# Variants of an antibody Fv against a Streptomyces helix-turn-helix protein

The target was a helix-turn-helix domain-containing protein from Streptomyces.

Target sequence: MESQRLTPVEAGKIMGVSPQTLANWRWQGIGPTYVKLTPGRGGRIRYTRASVDAWMREREVDTGVAA

Starting Fv, with VH and VL each numbered sequentially: VH: EVQLVQSGAEVKKPGASVKVSCKASGYTFTSHVIHWVRQAPGQGLEWIGGITIFLGEPKYRRKFQGRVTMTADTSTSTVYMELSSLRSEDTAVYYCTRSQLSRGHLSLAYWGQGTLVTVSS VL: DVQVTQSPSSLSASVGDRVTITCRSSQSITSIFIGSSLSWYLHKPGKAPQLLIYGASNRASGVPDRFSGSGSGTDFTLTISSLQPEDFATYYCLQFLDVPYTFGQGTKVEIK

This is the structural model for those sequences.
Amino acid sequence: MESQRLTPVEAGKIMGVSPQTLANWRWQGIGPTYVKLTPGRGGRIRYTRASVDAWMREREVDTGVAA
Amino acid sequence: EVQLVQSGAEVKKPGASVKVSCKASGYTFTSHVIHWVRQAPGQGLEWIGGITIFLGEPKYRRKFQGRVTMTADTSTSTVYMELSSLRSEDTAVYYCTRSQLSRGHLSLAYWGQGTLVTVSS
Amino acid sequence: DVQVTQSPSSLSASVGDRVTITCRSSQSITSIFIGSSLSWYLHKPGKAPQLLIYGASNRASGVPDRFSGSGSGTDFTLTISSLQPEDFATYYCLQFLDVPYTFGQGTKVEIK
Repeated sequence: MESQRLTPVEAGKIMGVSPQTLANWRWQGIGPTYVKLTPGRGGRIRYTRASVDAWMREREVDTGVAA
Repeated sequence: EVQLVQSGAEVKKPGASVKVSCKASGYTFTSHVIHWVRQAPGQGLEWIGGITIFLGEPKYRRKFQGRVTMTADTSTSTVYMELSSLRSEDTAVYYCTRSQLSRGHLSLAYWGQGTLVTVSS
Repeated sequence: DVQVTQSPSSLSASVGDRVTITCRSSQSITSIFIGSSLSWYLHKPGKAPQLLIYGASNRASGVPDRFSGSGSGTDFTLTISSLQPEDFATYYCLQFLDVPYTFGQGTKVEIK
């Protein structure tokens, strides 16, 4: 039931984008939702498979419907 | 209602520093990016940099790297932009602006009223 | 860095004219996941810039339907179908695919 946790590299492989693209999206405030595993400087970033899948599904609907 | 209210006009001499504030209200402050954009007389709009409040991470245009510092104070919902080693070319109106995500697209939908910074000998 | 070039740099037009402004980026700013990272702004002296178009073609809230945007990849257009007296201003495109974010040089639209 708990969704698989993904590193930026792993999430990027699923989405077909680089980890740097994901980092840029995090700074911009777009892309799949994520968490920091540890507080403070240099906290590691994780996505869940569910958040990646949900984000990709919403992009498909949004681009097809918004026109 | 989203509002960005900036500090008042400043007159500075070359070599000084200026710190412009941008107080945000009407939204969850930590959930957005605040950008700074300026316009010098007779010139176009120029992006200076921005700060992702949640991450506490600024990014700057290269030409300002080393002279600009952007910070945020979450207790007052205020962003600051400090520009040091001022030159006459830094005379401009400085805007803070917040990005907005609409239908999966980013834009700069909300703008402060602008702060005139004049640098003269 | 992504460069954007806007043309023309200025134009004079009469009320009722159709006005077209172009913005060209040095590389594609369109992707399958986030669409076209291009927006258009109106700027009048003494006022803050105003968002007109986001995602290359979506009108922002409250923007009259005489404003439309189109294009993808590297070539984008803002069209004002019937120019009104309140439309004299300077217009800017902005790319925000990647830092540094860059505005076009601006197009000043003057009413004859």

All structures and binding changes described here were predicted by computation, and none was observed in an experiment.

## The CDR3 loops

The first variant carried VH L108I in CDR-H3, where the leucine had no stable contact with the target. With this change, the target was predicted to be held equally tightly. Isoleucine made no stable contact either, and the starting sequence remained the working design.

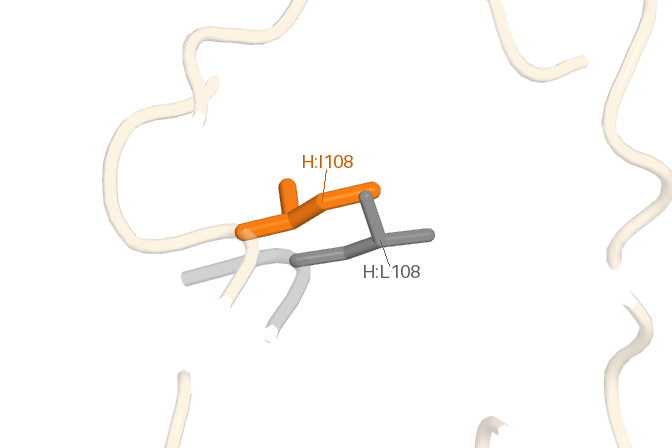
VH L108I, with no target residue near enough to draw; close-ups show the old side chain in gray, the new one in orange and any target residues in blue. Throughout, dashed lines are the polar contacts of just the one model drawn; only those that persist from model to model count as bonds in the text.

VL L97Y replaced a CDR-L3 leucine that only grazed target Gln28. The computed verdict was that the change was inconsequential, and it was not kept. The larger tyrosine engaged Gln28 no further, while VL Tyr101 stopped packing against that residue.

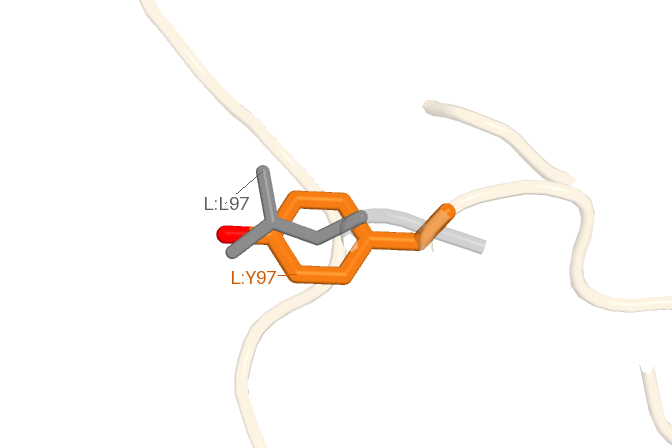
VL L97Y, with no target residue close enough to be shown.

## CDR-H2 and CDR-L3 around target Trp27

VH G56D placed a side chain on a CDR-H2 glycine that had no lasting target contact. The predicted outcome for binding was an improvement, and the change entered the working design. The backbone of VH Asp56 formed a hydrogen bond to target Arg41, and VH Leu55 came to rest on target Tyr34, although VL Phe33 lost its packing against target Met56. Since the new bond used the main chain, replacing a flexible glycine may have helped by settling the loop.

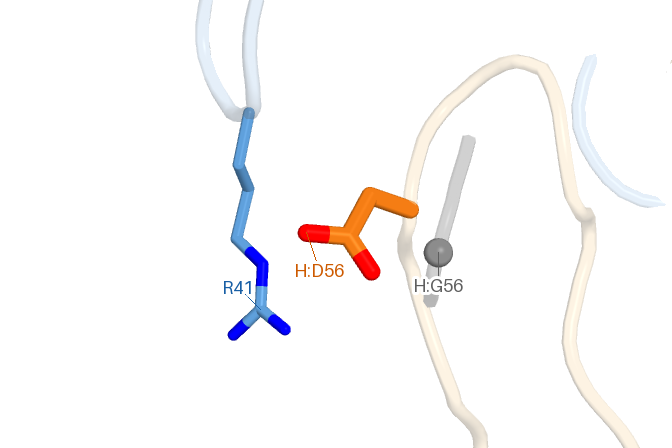
VH G56D beside target Arg41.

VH E57L altered the adjacent glutamate, which lay against target Trp27 and hydrogen-bonded to it through its own backbone. Against the working design, predicted binding was a tie, and glutamate stayed. Leucine preserved both contacts, which suggested that the negative charge contributed little.

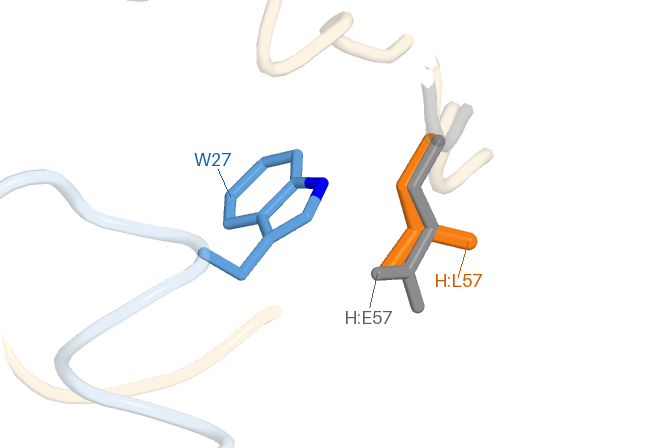
VH E57L against target Trp27.

VL V99Y enlarged a CDR-L3 valine that packed against target Trp27. Were this change adopted, the target would be expected to be held more weakly, so it was set aside. Tyrosine gave up the Trp27 contact and merely brushed target Asn24, and VH Leu55 no longer packed against target Tyr34. A new hydrogen bond from VL Asp98 to target Asn24 and the return of VL Phe33 to target Met56 did not compensate. The ring was probably too large for the space beside the tryptophan.

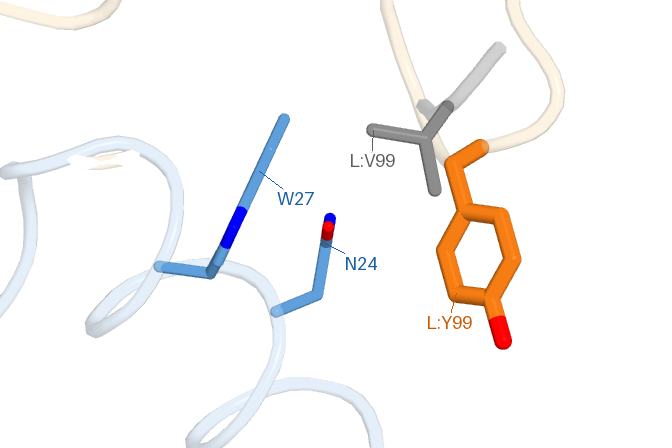
VL V99Y with target Asn24 and Trp27.

VH T52N changed a CDR-H2 threonine that packed against target Trp27 and made hydrogen bonds to it, including one to its backbone. The change was predicted to be beneficial and was carried forward. Asparagine kept the packing and bonded to the backbones of both target Arg26 and Trp27. Its amide reaches farther than a threonine hydroxyl, which plausibly suited this stretch of main chain.

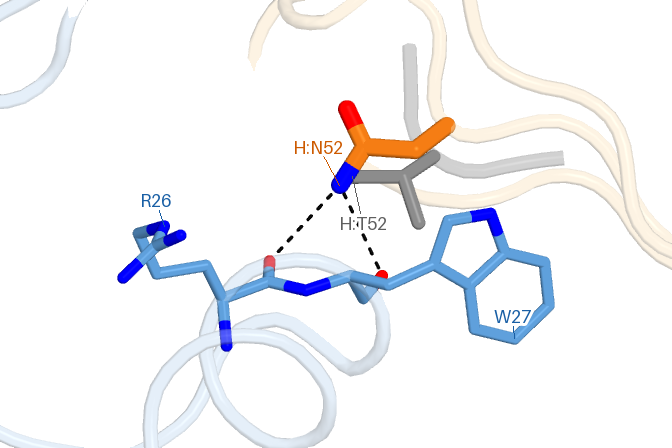
VH T52N with target Arg26 and Trp27.

## The surface from target Trp25 to Ile30

VH L101V shortened a CDR-H3 leucine in marginal contact with target Gly29 and Ile30. The modelled outcome was no change in binding, and leucine was retained. Valine packed against target Ile30, and the backbone of VH Arg103 gained a hydrogen bond to target Arg59, but these additions brought no evident benefit.

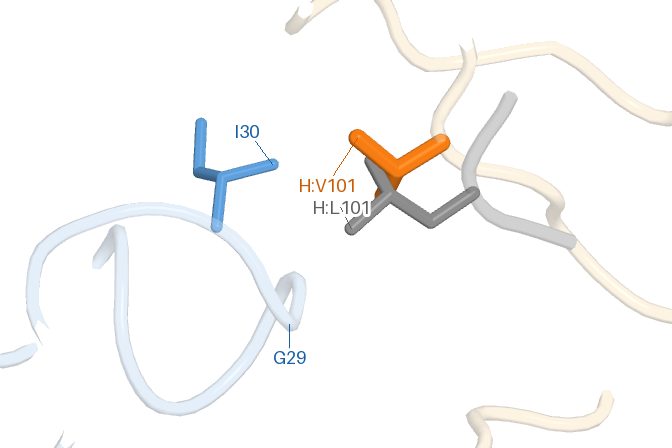
VH L101V near target Gly29 and Ile30.

VL F33Y added a hydroxyl to a CDR-L1 phenylalanine that sat against target Val17, Trp25 and Trp55, with its backbone bonded to target Arg59. Neither the variant nor the working design had the advantage in predicted binding, so phenylalanine stayed. Tyrosine kept these contacts and added hydrogen bonds to the backbones of target Met15 and Gly16. The new bonds may only have repaid the cost of taking the hydroxyl out of water.

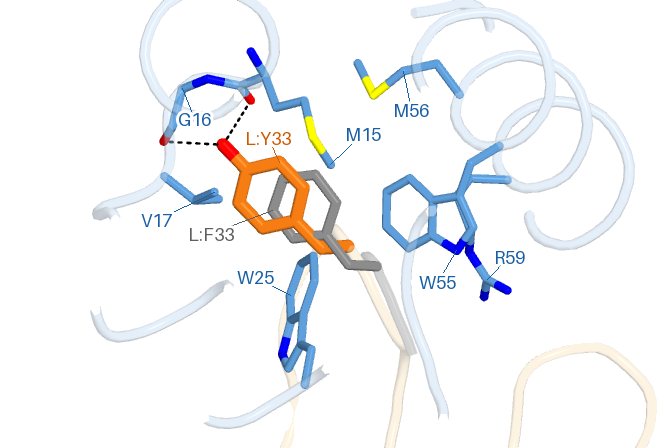
VL F33Y among target Met15, Gly16, Val17, Trp25, Trp55, Met56 and Arg59.

VL V99T made a polar substitution at the valine that rested on target Trp27. The variant was expected to hold the target just as tightly and was not taken up. Threonine, which has nearly the shape of valine, maintained the packing. Together with the tyrosine result, this suggested that size mattered more here than strict hydrophobicity.

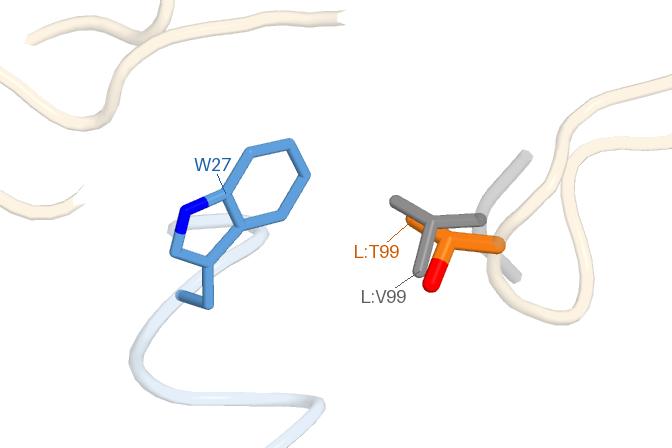
VL V99T against target Trp27.

## CDR-H2 and CDR-L1

The next variant combined VH N52S, VH I53T, VH P58A and VL I34L. In CDR-H2, Asn52 bonded to the target backbone at Arg26 and Trp27, Ile53 had no stable contact, and Pro58 skimmed target Trp27 and Arg41. In CDR-L1, Ile34 packed against target Trp25, Ile30 and Trp55. The computed verdict was detrimental, and the set was dropped.

VH Ser52 still lay against target Trp27 but lacked the hydrogen bonds, VH Thr53 and Ala58 made little or no contact, and VL Leu34 no longer packed against target Trp55. VH Phe54 lost its packing with target Tyr34 and Lys36, as did VH Leu55 with target Arg26. In exchange, VH Ser99 bonded to target Gln28, and VL Phe33 gained packing with target Met15 and Arg59. A loosened CDR-H2 was a plausible cause, though no single change could be blamed.

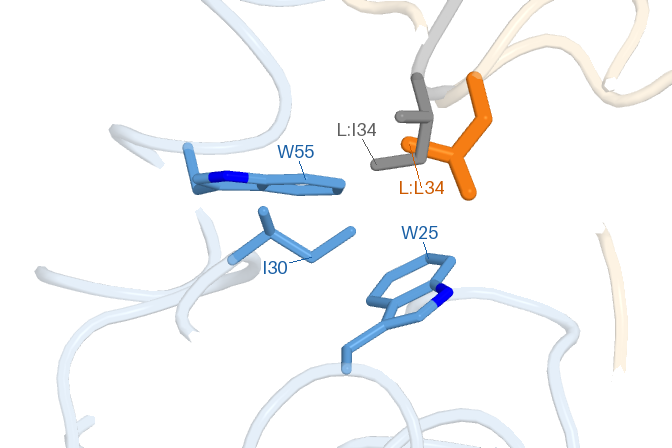
VL I34L, one of the combined changes, with target Trp25, Ile30 and Trp55.

VH D56Y replaced the aspartate whose backbone bonded to target Arg41. Predicted binding did not change, and aspartate remained. Tyrosine kept the bond and also packed against the arginine. That such different side chains performed alike suggested that the earlier gain owed more to replacing glycine than to adding charge.

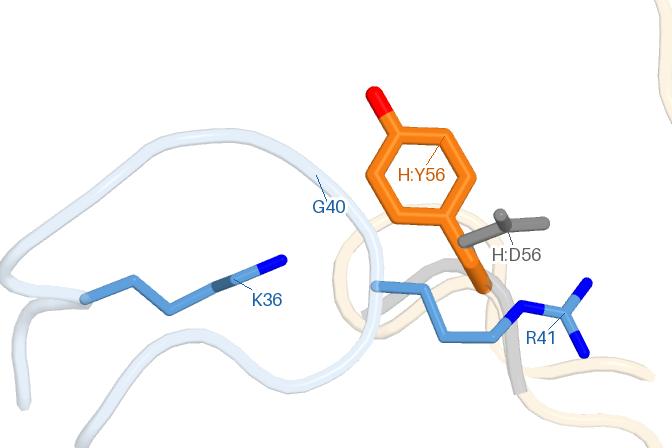
VH D56Y with target Lys36, Gly40 and Arg41.

Another combination joined VH L101V with VL I34L, N58I and F96L. Beforehand, VH Leu101 grazed target Gly29 and Ile30, and VL Ile34 lay against target Trp25, Ile30 and Trp55. VL Asn58 in CDR-L2 had no stable contact, while the backbone of VL Phe96 in CDR-L3 bonded to target Gln28. In predicted binding the advantage went to the variant, which became the working design with all four changes.

The contacts did not explain the gain. VH Val101 remained marginal, VL Leu34 kept only target Trp25 and Ile30, and VL Ile58 found no partner. VL Leu96 just brushed target Gln28, and VL Tyr101 lost its packing against target Trp27. VH L101V had been neutral alone, and the other changes were never isolated, so the credit belonged to the set.

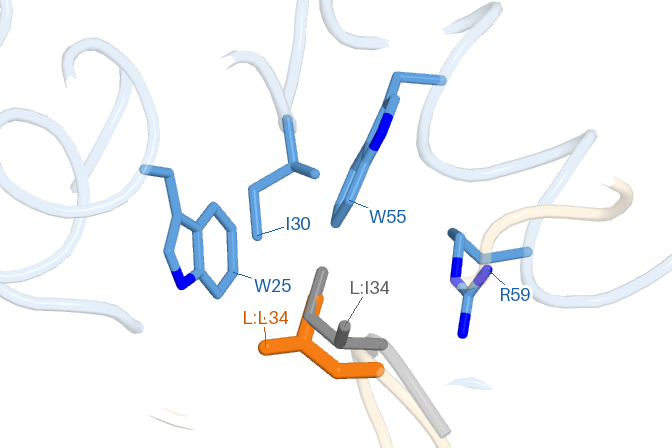
VL I34L within this combination, with target Trp25, Ile30, Trp55 and Arg59.

VH L55A truncated a CDR-H2 leucine that by now packed against target Arg26, Tyr34 and Lys36. With alanine in place, the target was predicted to be held more weakly, and leucine was kept. Alanine made only glancing contact with target Lys36 and Arg41, although VL Asp98 gained a hydrogen bond to target Asn24. A methyl group was probably too small to cover the tyrosine ring and the aliphatic stems of the basic residues.

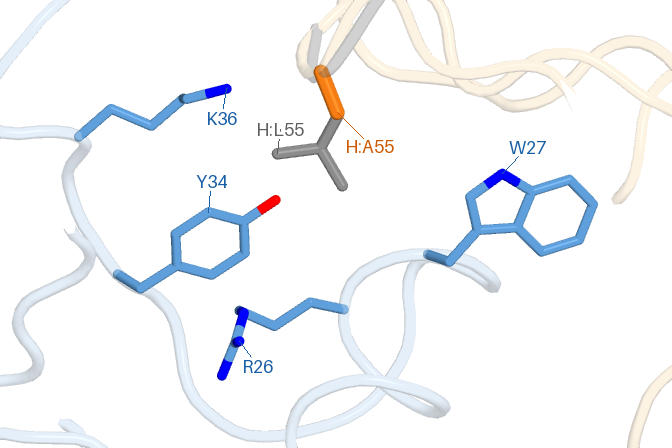
VH L55A with target Arg26, Trp27, Tyr34 and Lys36.

VL F33R introduced a charge where phenylalanine contacted target Val17, Trp25, Trp55 and Met56 and bonded through its backbone to target Arg59. The change was computed to be inconsequential and was not adopted. Arginine retained only the packing against the two tryptophans, but added a hydrogen bond to the backbone of target Met15. Its flat guanidinium group can lie against aromatic rings, which may explain why it was tolerated.

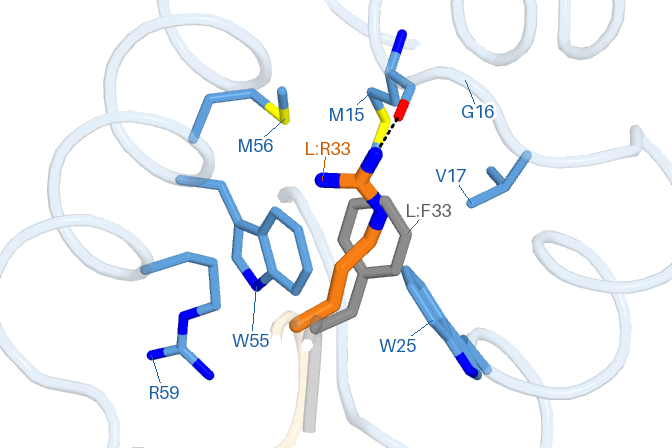
VL F33R among target Met15, Gly16, Val17, Trp25, Trp55, Met56 and Arg59.

VH N52V removed the amide that bonded to the target backbone at Arg26 and Trp27. The predicted outcome was a decline in binding, so asparagine stayed. Valine packed against target Trp27, but its side chain could form no hydrogen bonds. VH Val33 also lost its packing with target Trp27, as did VH Leu106 and VL Tyr101 with target Gln28, though the VL Leu96 backbone gained a bond to that glutamine. The polar contacts at VH position 52 thus appeared to help seat the surrounding interface.

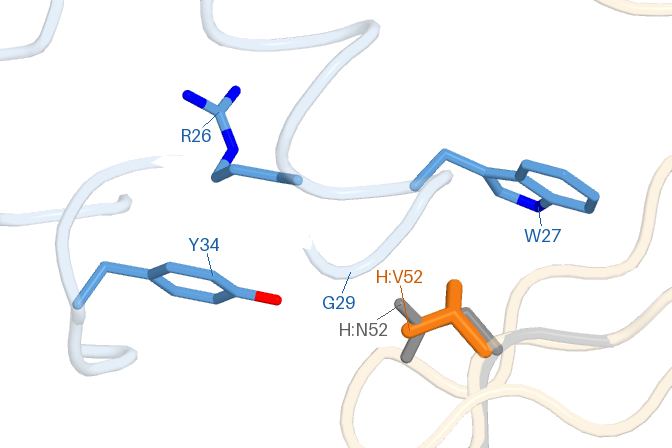
VH N52V with target Arg26, Trp27, Gly29 and Tyr34.

## The loops around target Trp27 and Gln28

VH V33W, K59F, G104S and L106S together spanned the three VH loops. VH Val33 packed against target Trp27 and Gln28, VH Lys59 against target Trp27, and VH Leu106 against target Gln28 and Ile30, while the VH Gly104 backbone bonded to target Arg59. In predicted binding the working design had a large advantage, and the variant was discarded. It could not be placed reliably on the target, so no new contacts could be described. Crowding by the aromatic rings and loss of the leucine or glycine were possible causes that could not be separated.

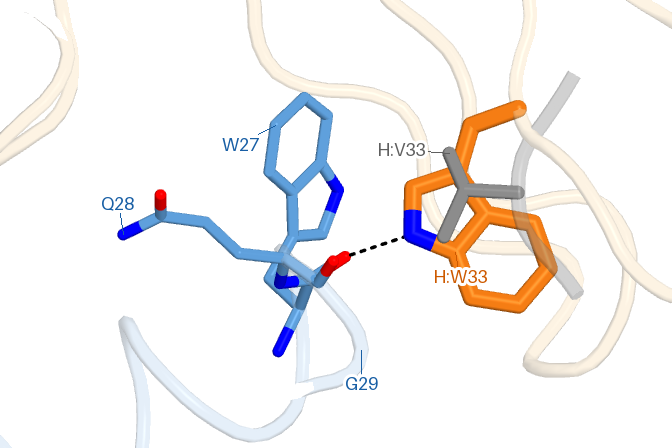
VH V33W, one of the combined changes, with target Trp27, Gln28 and Gly29.

VL D98N neutralized a CDR-L3 aspartate that lightly touched target Asn24 and Gln28. Were it adopted, the target would be expected to be held equally tightly, and the working design was left alone. Asparagine had no stable contact. Target Gln28 gained a hydrogen bond from the VL Leu96 backbone but lost its packing with VH Leu106, shifts that may have offset each other.

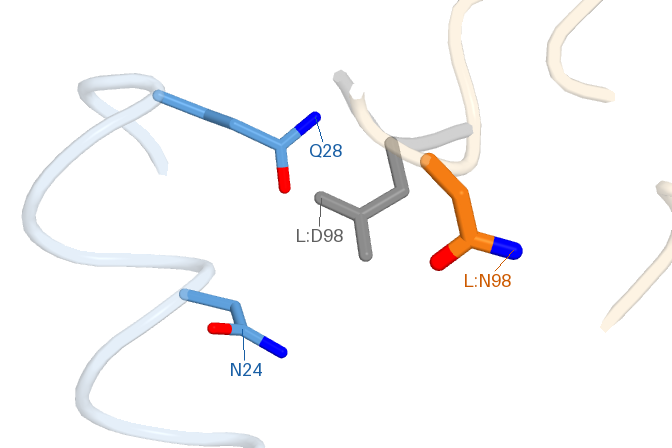
VL D98N near target Asn24 and Gln28.

VL D98G removed the same side chain from its place near target Asn24 and Gln28. The computed verdict was again inconsequential, and aspartate was retained. Glycine grazed target Gln28, to which the VL Leu96 backbone once more bonded. The side chain at VL position 98 seemed dispensable.

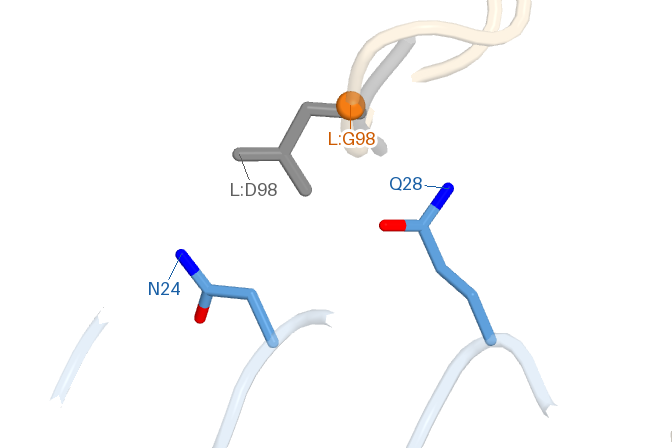
VL D98G near target Asn24 and Gln28.

## The interface as a whole

The best design carried VH T52N, G56D and L101V with VL I34L, N58I and F96L. It was predicted to bind far better than the starting Fv, and its interface was modelled with confidence.

Final design: VH: EVQLVQSGAEVKKPGASVKVSCKASGYTFTSHVIHWVRQAPGQGLEWIGGINIFLDEPKYRRKFQGRVTMTADTSTSTVYMELSSLRSEDTAVYYCTRSQVSRGHLSLAYWGQGTLVTVSS VL: DVQVTQSPSSLSASVGDRVTITCRSSQSITSIFLGSSLSWYLHKPGKAPQLLIYGASIRASGVPDRFSGSGSGTDFTLTISSLQPEDFATYYCLQLLDVPYTFGQGTKVEIK

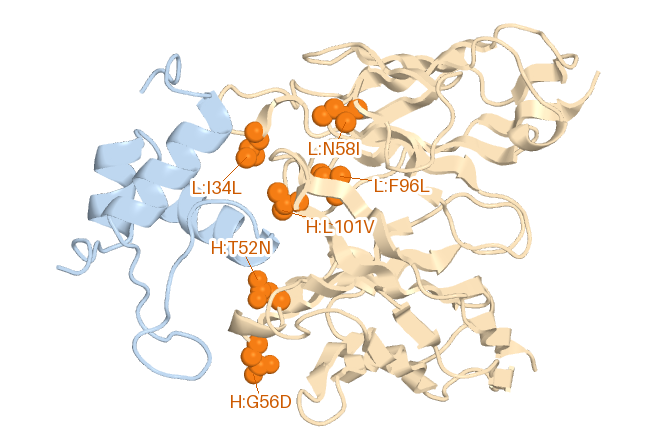
The final complex, with the target in pale blue, the binder in pale orange and side chains that differ from the start as orange spheres.

The predictions favored a binder that enclosed target Trp27 and Gln28. VH Val33, His35, Asn52, Glu57 and Lys59 and VL Val99 surrounded the tryptophan, while VH Val33 and Leu106 and VL Leu97 and Tyr101 met the glutamine. VH Phe54 and Leu55 covered target Tyr34 and Lys36, and VL Phe33 and Leu34 covered the hydrophobic patch around target Trp25.

The clearest preferences were for asparagine at VH 52 to bond to the target backbone, a hydrophobic side chain of leucine's size at VH 55, aspartate or tyrosine over glycine at VH 56, and a small branched residue at VL 99. VL 33 accepted large, flat side chains, whether aromatic or cationic, and neither VH 57 nor VL 98 needed its charge. The predictions disfavored valine at VH 52, truncation at VH 55, a bulky ring at VL 99 and, most strongly, the joint substitution of aromatics at VH 33 and 59 and serines at VH 104 and 106.